User: What is the target, and where does the binder sit?

Expert: It is a Bacillales protein containing an Activator of Hsp90 ATPase homologue 1/2-like C-terminal domain. The site is mostly helical, with contributions from a strand and loops. All structures and binding outcomes here are computed, not measured.

User: The target sequence is: MPITPEQAWAFLTSSEGAKLWLGHVANLTFSEGETFTSSDGISGQFRVVKPFRQFRLKWSMKDWEKPSTLQIRLLSDKPDQTTISFHQENLDHENTREQMKLHWEEVLNEIKQKFSMMERG

The starting nanobody, numbered sequentially along its chain, is: AVQLQASGGGFVQPGGSLRLSCAASGFIFALYHMGWFRQAPGKEREFVSYISRHGDTTYYEDSVKGRFTISRDNSKNTVYLQMNSLRAEDTATYYCAARISRKNYRKPSEFDYWGQGTQVTVSS

Predicted complex (target, then binder):
């Protein structure tokens, strides 16, 4: 994406951006150890928070037997170019893994659309 | 197995109201955007309403805007269509549908899963 890691981080931690990967959650501080429960049925706990680089968190849907681990990385190979990577582990079932893969692809498309609109406008 | 079980249809007089429900199972409901479509005999299936996975963005076909309200309850894996001020032209089989992508929410071919439908008949 044609943005800096700082711009990507600012969006991911904004109320609009956080909704895309965490759902509706009030009063998030994005602090290591912070737990959350969204009204969308997502719950979790932040494990690693490295500003402008990385999140790692427990991430679970309602009724899951155990939480997954979600990692978000901001990778910058060039000035003003950032790749946002979603990686999720500890998913028990192939059907769940496939649905989550499609979900993170959709989240990435929503983020890309946001920054494409900003470039145009 | 994926199921979208639509219910709440029936016979109603013009000006009446119905509430359709669509209960989902076999997929992670909260990840999916939901839509309602309808089909009268001999006609193409047409868009009625859409709601985002978060429930905060909704769209309506122009002829139902102001009369129909889509909602969802992710804790019950259910999407609803409240239909008020019903007219004879609203007579159709109503189908709920689910999709993971936001693009082209008006086209039936873009939806991943479909319910069996529930009949709504508006007649005096």
């Amino acid at each position: 994406m044609p943005i800096t890691p700082e711009q990507a981080w600012a969006f991911l931690t904004s109320s609009e951006g956080a909704k895309l990967w965490l759902g509706h959650v009030a009063n998030l501080t994005f602090s290591e150890g912070e737990t959350f429960t969204s009204s969308d049925g997502i719950s979790g706990q932040f494990r690693v928070v490295k500003p402008f680089r990385q999140f790692r968190l427990k991430w679970s849907m309602k009724d899951w037997e155990k939480p997954s681990t979600l990692q978000i990385r901001l990778l910058s190979d060039k000035p003003d170019q950032t790749t946002i990577s979603f990686h999720q582990e500890n998913l028990d079932h192939e059907n769940t893994r496939e649905q989550m893969k499609l979900h993170w692809e959709e989240v990435l498309n929503e983020i890309k659309q946001k920054f494409s609109m900003m470039e145009r406008g | 197995a994926v199921q979208l079980q639509a219910s709440g249809g029936g016979f109603v007089q013009p000006g009446g109201s119905l509430r359709l429900s669509c209960a989902a199972s076999g997929f992670i409901f909260a990840l999916y955007h939901m839509g309602w479509f309808r089909q009268a005999p001999g006609k193409e299936r047409e868009f009625v309403s859409y709601i985002s996975r978060h429930g905060d963005t909704t769209y309506y076909e122009d002829s139902v805007k102001g009369r129909f309200t889509i909602s969802r309850d992710n804790s019950k894996n259910t999407v609803y269509l409240q239909m008020n001020s019903l007219r004879a032209e609203d007579t159709a089989t109503y189908y709920c549908a689910a999709r993971i992508s936001r693009k082209n929410y008006r086209k039936p071919s873009e939806f991943d899963y479909w319910g069996q439908g529930t009949q709504v008949t508006v007649s005096s």

Binder Leu31, in CDR1, rests against target Gln99 and His103. Does leucine 31 to tryptophan leave affinity intact?

Expert: No, predicted affinity drops sharply, and the starting nanobody remains the working design. No reliable binding arrangement emerges, possibly because the double ring is too bulky here.

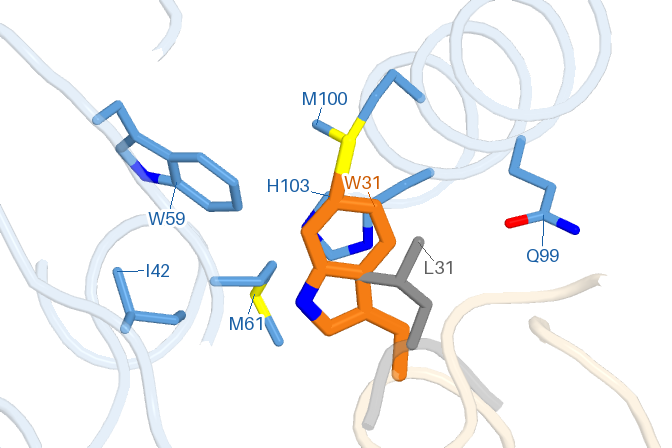
Leucine 31 to tryptophan, with the old side chain gray, the new one orange, and target residues including Met61, Gln99 and His103 blue. Here and below, any dashes link polar atoms that lie close in one sampled model; only those that persist from model to model count as bonds in the text.

User: Binder Ser101, in CDR3, only grazes target Glu106. Would the serine 101 to leucine variant hurt the binder's grip?

Expert: No, it is predicted to improve it, and this becomes the working design. Leucine lies against target Leu102, Glu105 and Glu106, probably covering nonpolar surface that serine cannot reach, including the glutamates' carbon stems. Nearby contacts shift, and binder Tyr32 gains a hydrogen bond to target Gln99.

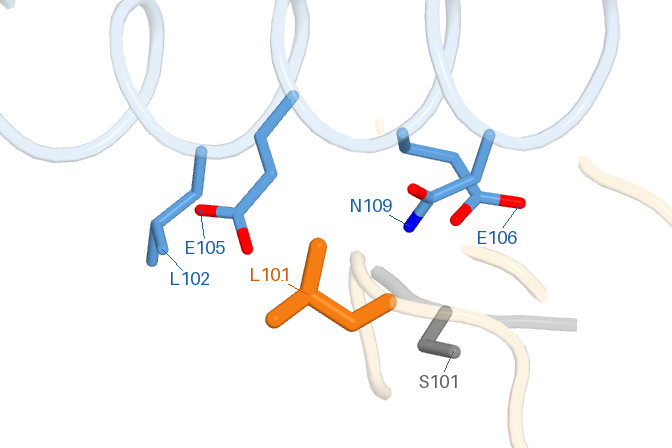
Serine 101 to leucine, beside target Leu102, Glu105, Glu106 and Asn109.

User: Tell me if combining leucine 31 to isoleucine, isoleucine 100 to leucine and leucine 101 to tyrosine compromises binding. On the target, the first touches Gln99, Met100 and His103, the second Gln99 and Leu102, and the third Leu102, Glu105 and Glu106.

Expert: Yes, predicted binding is badly compromised. Binder Ile31 loses target Met100, binder Leu100 keeps only target Leu102, and binder Tyr101 only target Glu106. Thinner packing may explain it, though no single swap can be blamed.

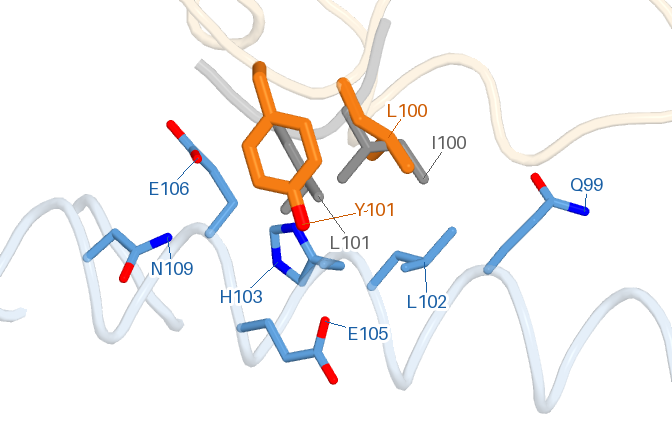
Leucine 101 to tyrosine and isoleucine 100 to leucine, near target Gln99, Leu102 and Glu106.

User: Do alanine 30 to serine, leucine 31 to isoleucine and histidine 54 to phenylalanine leave affinity intact? Binder Ala30 skims target Asp40 and Met61, and Leu31 sits as before. Binder His54, in CDR2, touches target Lys19 and His24 and hydrogen-bonds to Asp40 and the Lys19 backbone.

Expert: Predicted affinity actually increases, so all three swaps enter the working design. Serine bonds to the target's Asp40 backbone and touches Met61, isoleucine holds target Gln99 and His103, and phenylalanine meets target Lys19, Gly23, Asp40 and Ile42. The new contacts may outweigh histidine's lost bonds, but the credit cannot be divided.

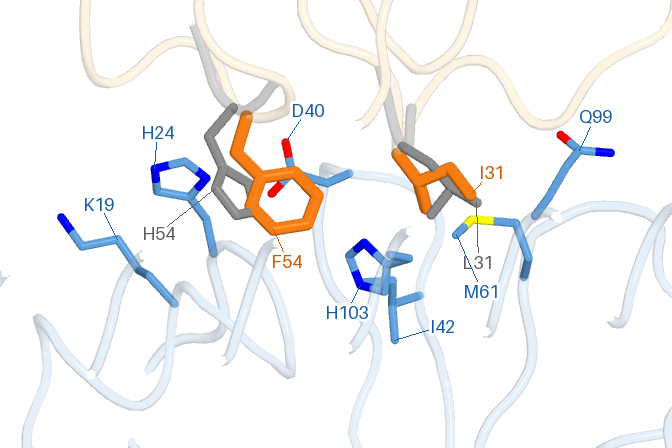
Histidine 54 to phenylalanine and leucine 31 to isoleucine, with target Lys19, Asp40, Ile42, Gln99 and His103.

User: Binder Ile31 now contacts target Gln99 and His103. Would isoleucine 31 to phenylalanine hurt the grip?

Expert: Yes, it is expected to weaken binding greatly. The ring reaches target Met61, Met100 and His103 but leaves Gln99, while binder Ser30 and Tyr32 lose their hydrogen bonds. As with tryptophan, a large aromatic seems to fit poorly.

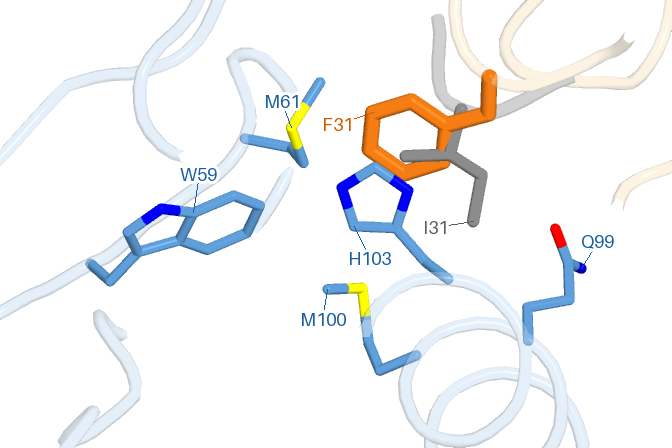
Isoleucine 31 to phenylalanine, among target Trp59, Met61, Gln99, Met100 and His103.

User: Binder Ser52 has no stable target contact. Tell me if serine 52 to asparagine compromises binding.

Expert: No, predicted binding is about the same, and the working design stays. Asparagine makes no lasting contact either. Binder Ser30 loses its contacts and binder Arg53 leaves target His103, which suggests those interactions are dispensable.

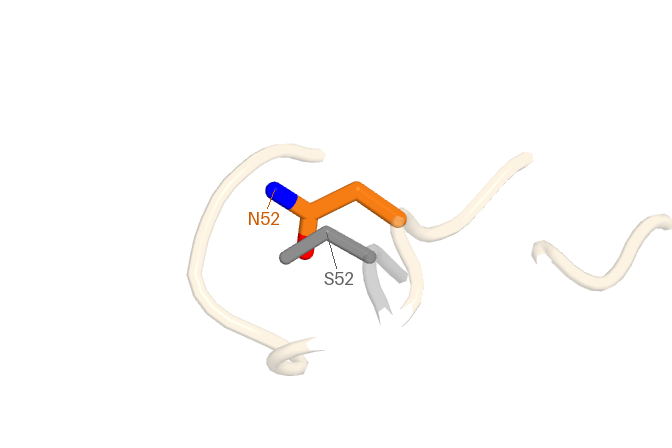
Serine 52 to asparagine, with no target residue close enough to draw.

User: Does serine 52 to asparagine leave affinity intact alongside arginine 99 to methionine, glutamate 110 to aspartate and phenylalanine 111 to tyrosine? None of these binder residues steadily touches the target.

Expert: Computed affinity actually rises, and the working design takes all four. The new residues make no steady contact either. Binder Leu101 regains target Leu102, lost in an earlier step, while binder Ser30 and Tyr32 lose hydrogen bonds. The contacts do not explain the gain.

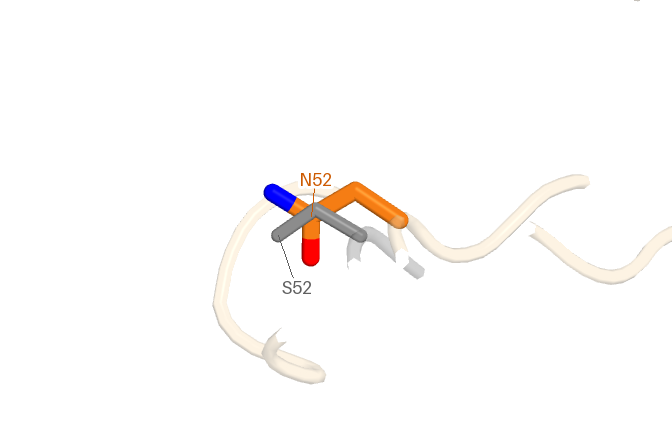
Serine 52 to asparagine in the combined variant, with no target residue within drawing range.

User: Would isoleucine 28 to asparagine, isoleucine 31 to glutamine, tyrosine 32 to serine and arginine 102 to methionine together hurt the grip? Binder Ile28 touches target Met61 and Gln99, bonding to the latter through its backbone. Binder Ile31 meets target Gln99 and His103, binder Tyr32 brushes that glutamine, and binder Arg102's backbone bonds to target Glu106.

Expert: Yes, modelled binding is far weaker, with no trustworthy placement on the target. Making both isoleucines polar plausibly spoils CDR1 packing, although the other swaps may contribute.

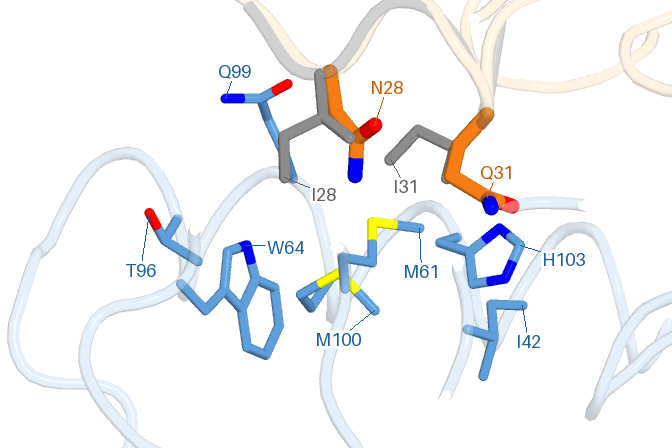
Isoleucine 31 to glutamine and isoleucine 28 to asparagine, overlaid on the earlier design's pose near target Met61, Gln99 and His103.

User: Tell me if isoleucine 31 to histidine, tyrosine 32 to histidine, isoleucine 100 to arginine and arginine 102 to tyrosine compromise binding. Binder Ile100 lies against target Gln99, Leu102 and His103, and the others sit as just described.

Expert: Yes, severely, according to the prediction, which yields no dependable complex. Polar or charged groups replace two isoleucines that share target Gln99 and His103, a possible cause that is not isolated here.

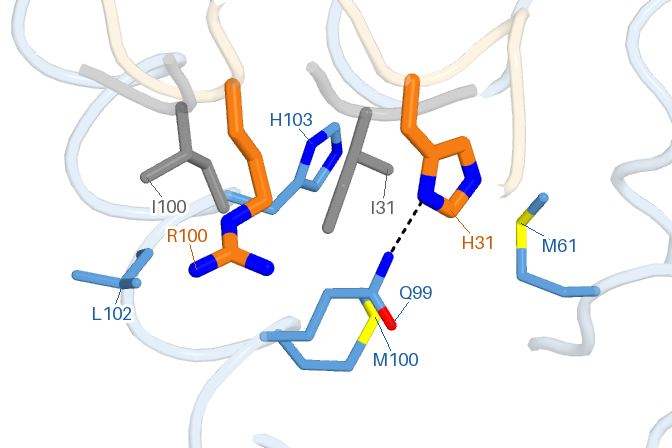
Isoleucine 31 to histidine and isoleucine 100 to arginine, with target Gln99, Leu102 and His103.

User: Does isoleucine 28 to valine alone, at the contact with target Met61 and Gln99, leave affinity intact?

Expert: No, predicted affinity falls steeply. Valine keeps target Met61 but loses both the packing and the backbone bond to Gln99, although binder Tyr32 bonds to that glutamine again. Isoleucine's one extra carbon seems to help seat the loop.

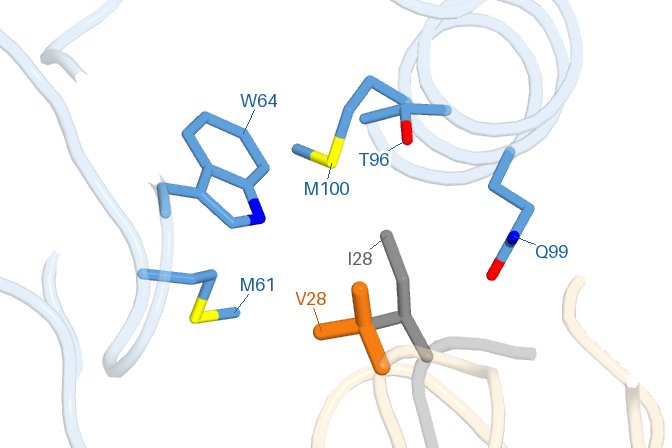
Isoleucine 28 to valine, beside target Met61, Trp64 and Gln99.

User: Would tyrosine 32 to histidine, arginine 53 to glutamine, phenylalanine 54 to glycine and isoleucine 100 to valine hurt the grip? Binder Arg53 bonds to target Leu20's backbone and forms a salt bridge with target Glu110. Binder Phe54 now rests on target Lys19 and Leu20, with binder Tyr32 and Ile100 as before.

Expert: Yes, binding is predicted to weaken drastically, and the binder finds no convincing position. Removing a positive charge while shrinking hydrophobic side chains probably takes away several supports at once.

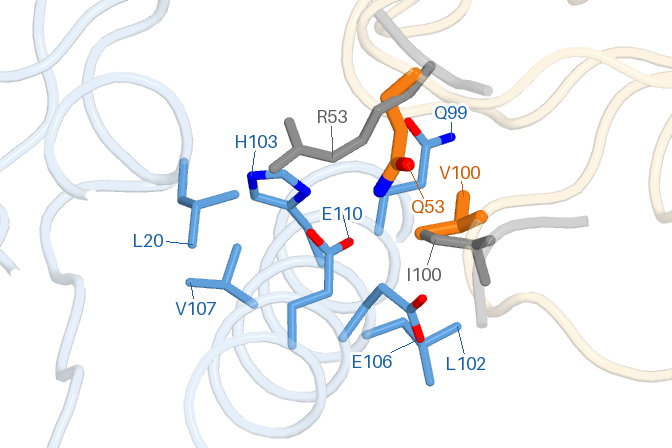
Isoleucine 100 to valine and arginine 53 to glutamine, near target Leu20, Leu102, His103 and Glu110.

User: Tell me if arginine 53 to threonine, phenylalanine 54 to tryptophan and arginine 102 to tyrosine compromise binding. Between them, the old residues hold target Lys19, Leu20, Glu106 and Glu110.

Expert: Yes, computed binding suffers heavily, and the pose is too uncertain to assign contacts. Short, neutral threonine cannot replace arginine's salt bridge, which may matter, as may the added ring bulk.

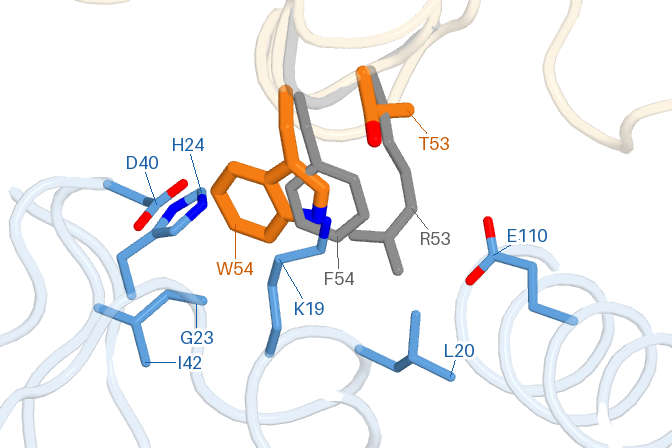
Phenylalanine 54 to tryptophan and arginine 53 to threonine, overlaid on the earlier design's pose by target Lys19, Leu20 and Glu110.

User: Back at binder Ile28, against target Met61 and Gln99, does isoleucine 28 to glutamine leave affinity intact?

Expert: No, predicted affinity drops. Glutamine keeps only target Met61, and binder Ile31 also loses target Gln99. Taken with valine, this suggests that both isoleucine's shape and its nonpolar character count.

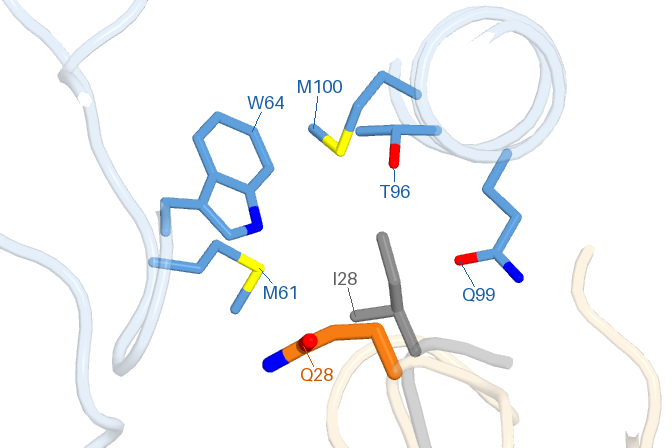
Isoleucine 28 to glutamine, beside target Met61, Trp64 and Gln99.

User: Binder Phe54 leans on target Lys19 and Leu20. Would the phenylalanine 54 to tyrosine variant hurt the grip?

Expert: Yes, it is expected to weaken binding. Tyrosine keeps both contacts and adds packing and a hydrogen bond to target Glu110, so contacts alone do not explain the loss. Stripping water from the hydroxyl might cost more than the bond repays.

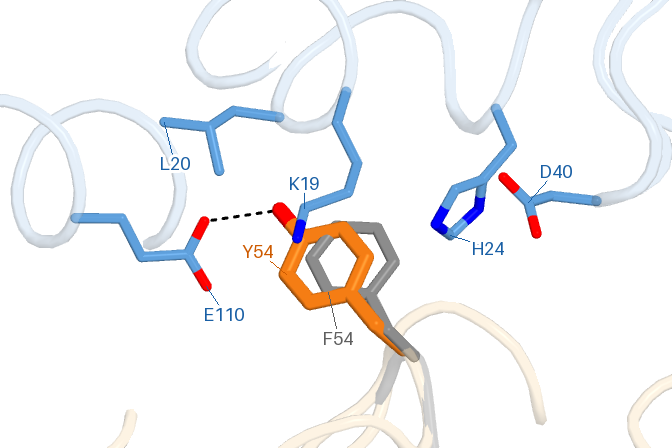
Phenylalanine 54 to tyrosine, with target Lys19, Leu20 and Glu110.

User: Tell me if glycine 26 to leucine, isoleucine 28 to valine, phenylalanine 54 to leucine and leucine 101 to valine compromise binding. Binder Gly26 hardly reaches target Asn95, binder Leu101 spans target Leu102, Glu105 and Glu106, and the other two sit as before.

Expert: Yes, predicted binding is compromised. Binder Leu26 finds no steady partner. On the target, position 28 meets Met61 and Met100, position 54 Lys19 and His24, and position 101 only Leu102. The shorter valines may be responsible, with gains elsewhere, such as binder Tyr32 bonding to target Gln99, perhaps softening the loss.

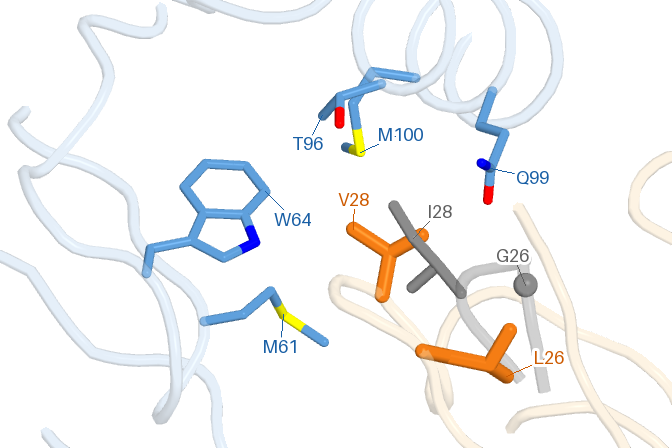
Isoleucine 28 to valine and glycine 26 to leucine, near target Met61, Gln99 and Met100.

User: Do serine 30 to leucine, histidine 33 to asparagine and arginine 102 to histidine leave affinity intact? Binder Ser30 grazes target Met61, while binder His33 and the Arg102 backbone hydrogen-bond to target Glu106.

Expert: No, modelled affinity drops a long way. Leucine reaches target Asp40, Ile42 and Met61, and binder His102 keeps the backbone bond. However, binder Asn33 loses target Glu106 and binder Ile100 loses target Gln99, losses that may outweigh the added packing.

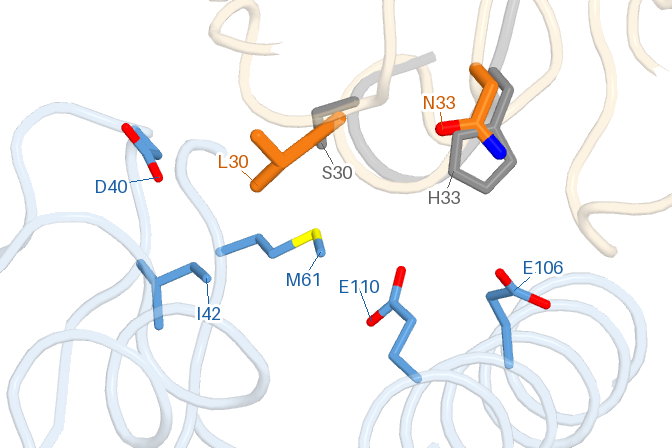
Serine 30 to leucine and histidine 33 to asparagine, with target Asp40, Ile42, Met61 and Glu106.

User: Binder Leu101 covers target Leu102, Glu105 and Glu106. Would returning leucine 101 to serine hurt the grip?

Expert: Yes, predicted binding weakens. Serine merely brushes target Glu106 and Asn109. This mirrors the earlier gain and supports the idea that leucine's packing along the helix is useful.

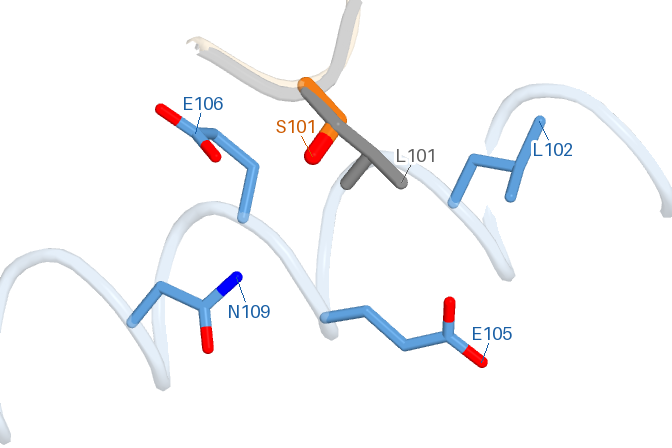
Leucine 101 to serine, beside target Leu102, Glu105, Glu106 and Asn109.

User: Tell me if histidine 33 to tyrosine, arginine 53 to asparagine and leucine 101 to arginine compromise binding. On the target, the first bonds to Glu106, the second holds Leu20 and Glu110, and the third covers Leu102, Glu105 and Glu106.

Expert: Yes, predicted binding is much weaker. Binder Arg101 forms salt bridges with target Glu105 and Glu106, but tyrosine only skims target Glu106 and Glu110, and asparagine scarcely reaches target His103. The new charge pairs apparently cannot make up for what is lost.

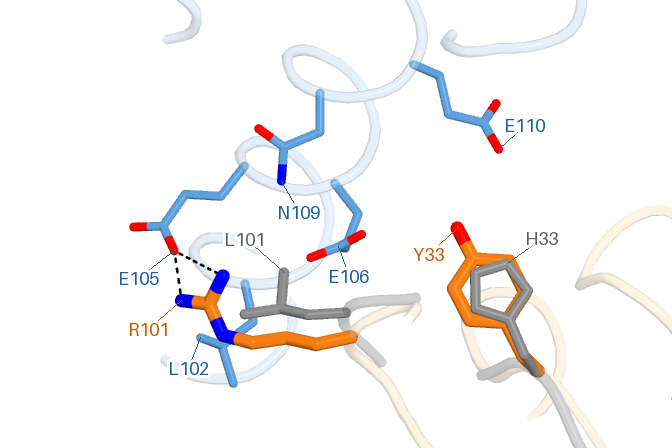
Leucine 101 to arginine and histidine 33 to tyrosine, with target Glu105, Glu106 and Glu110.

User: Which design comes out best overall?

Expert: The working design carrying Ser30, Ile31, Asn52, Phe54, Met99, Leu101, Asp110 and Tyr111. It is predicted to bind far better than the start, with a confidently modelled interface.

Its sequence is: AVQLQASGGGFVQPGGSLRLSCAASGFIFSIYHMGWFRQAPGKEREFVSYINRFGDTTYYEDSVKGRFTISRDNSKNTVYLQMNSLRAEDTATYYCAAMILRKNYRKPSDYDYWGQGTQVTVSS

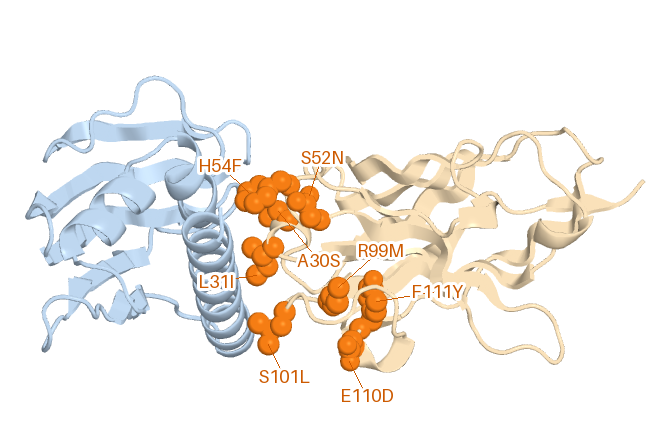
The whole final complex, with the target pale blue, the binder pale orange, and side chains that differ from the start as orange spheres.

User: What does this target want from a binder?

Expert: The predictions favor branched, nonpolar side chains along the target helix. Binder Ile28 meets target Met61 and Gln99, binder Ile31 and Ile100 share target Gln99 and His103, and binder Leu101 covers target Leu102, Glu105 and Glu106.

They also favor keeping the surrounding polar contacts, though no single swap tests these: binder His33 and the Arg102 backbone to target Glu106, binder Arg53 to target Glu110 and the Leu20 backbone, and binder Asp56 to target Lys19. Against target Lys19 and Leu20, binder position 54 does better with phenylalanine than tyrosine.

They disfavor large aromatics at binder position 31 and smaller or polar replacements at 28 and 101. An added hydrogen bond or salt bridge does not guarantee stronger predicted binding.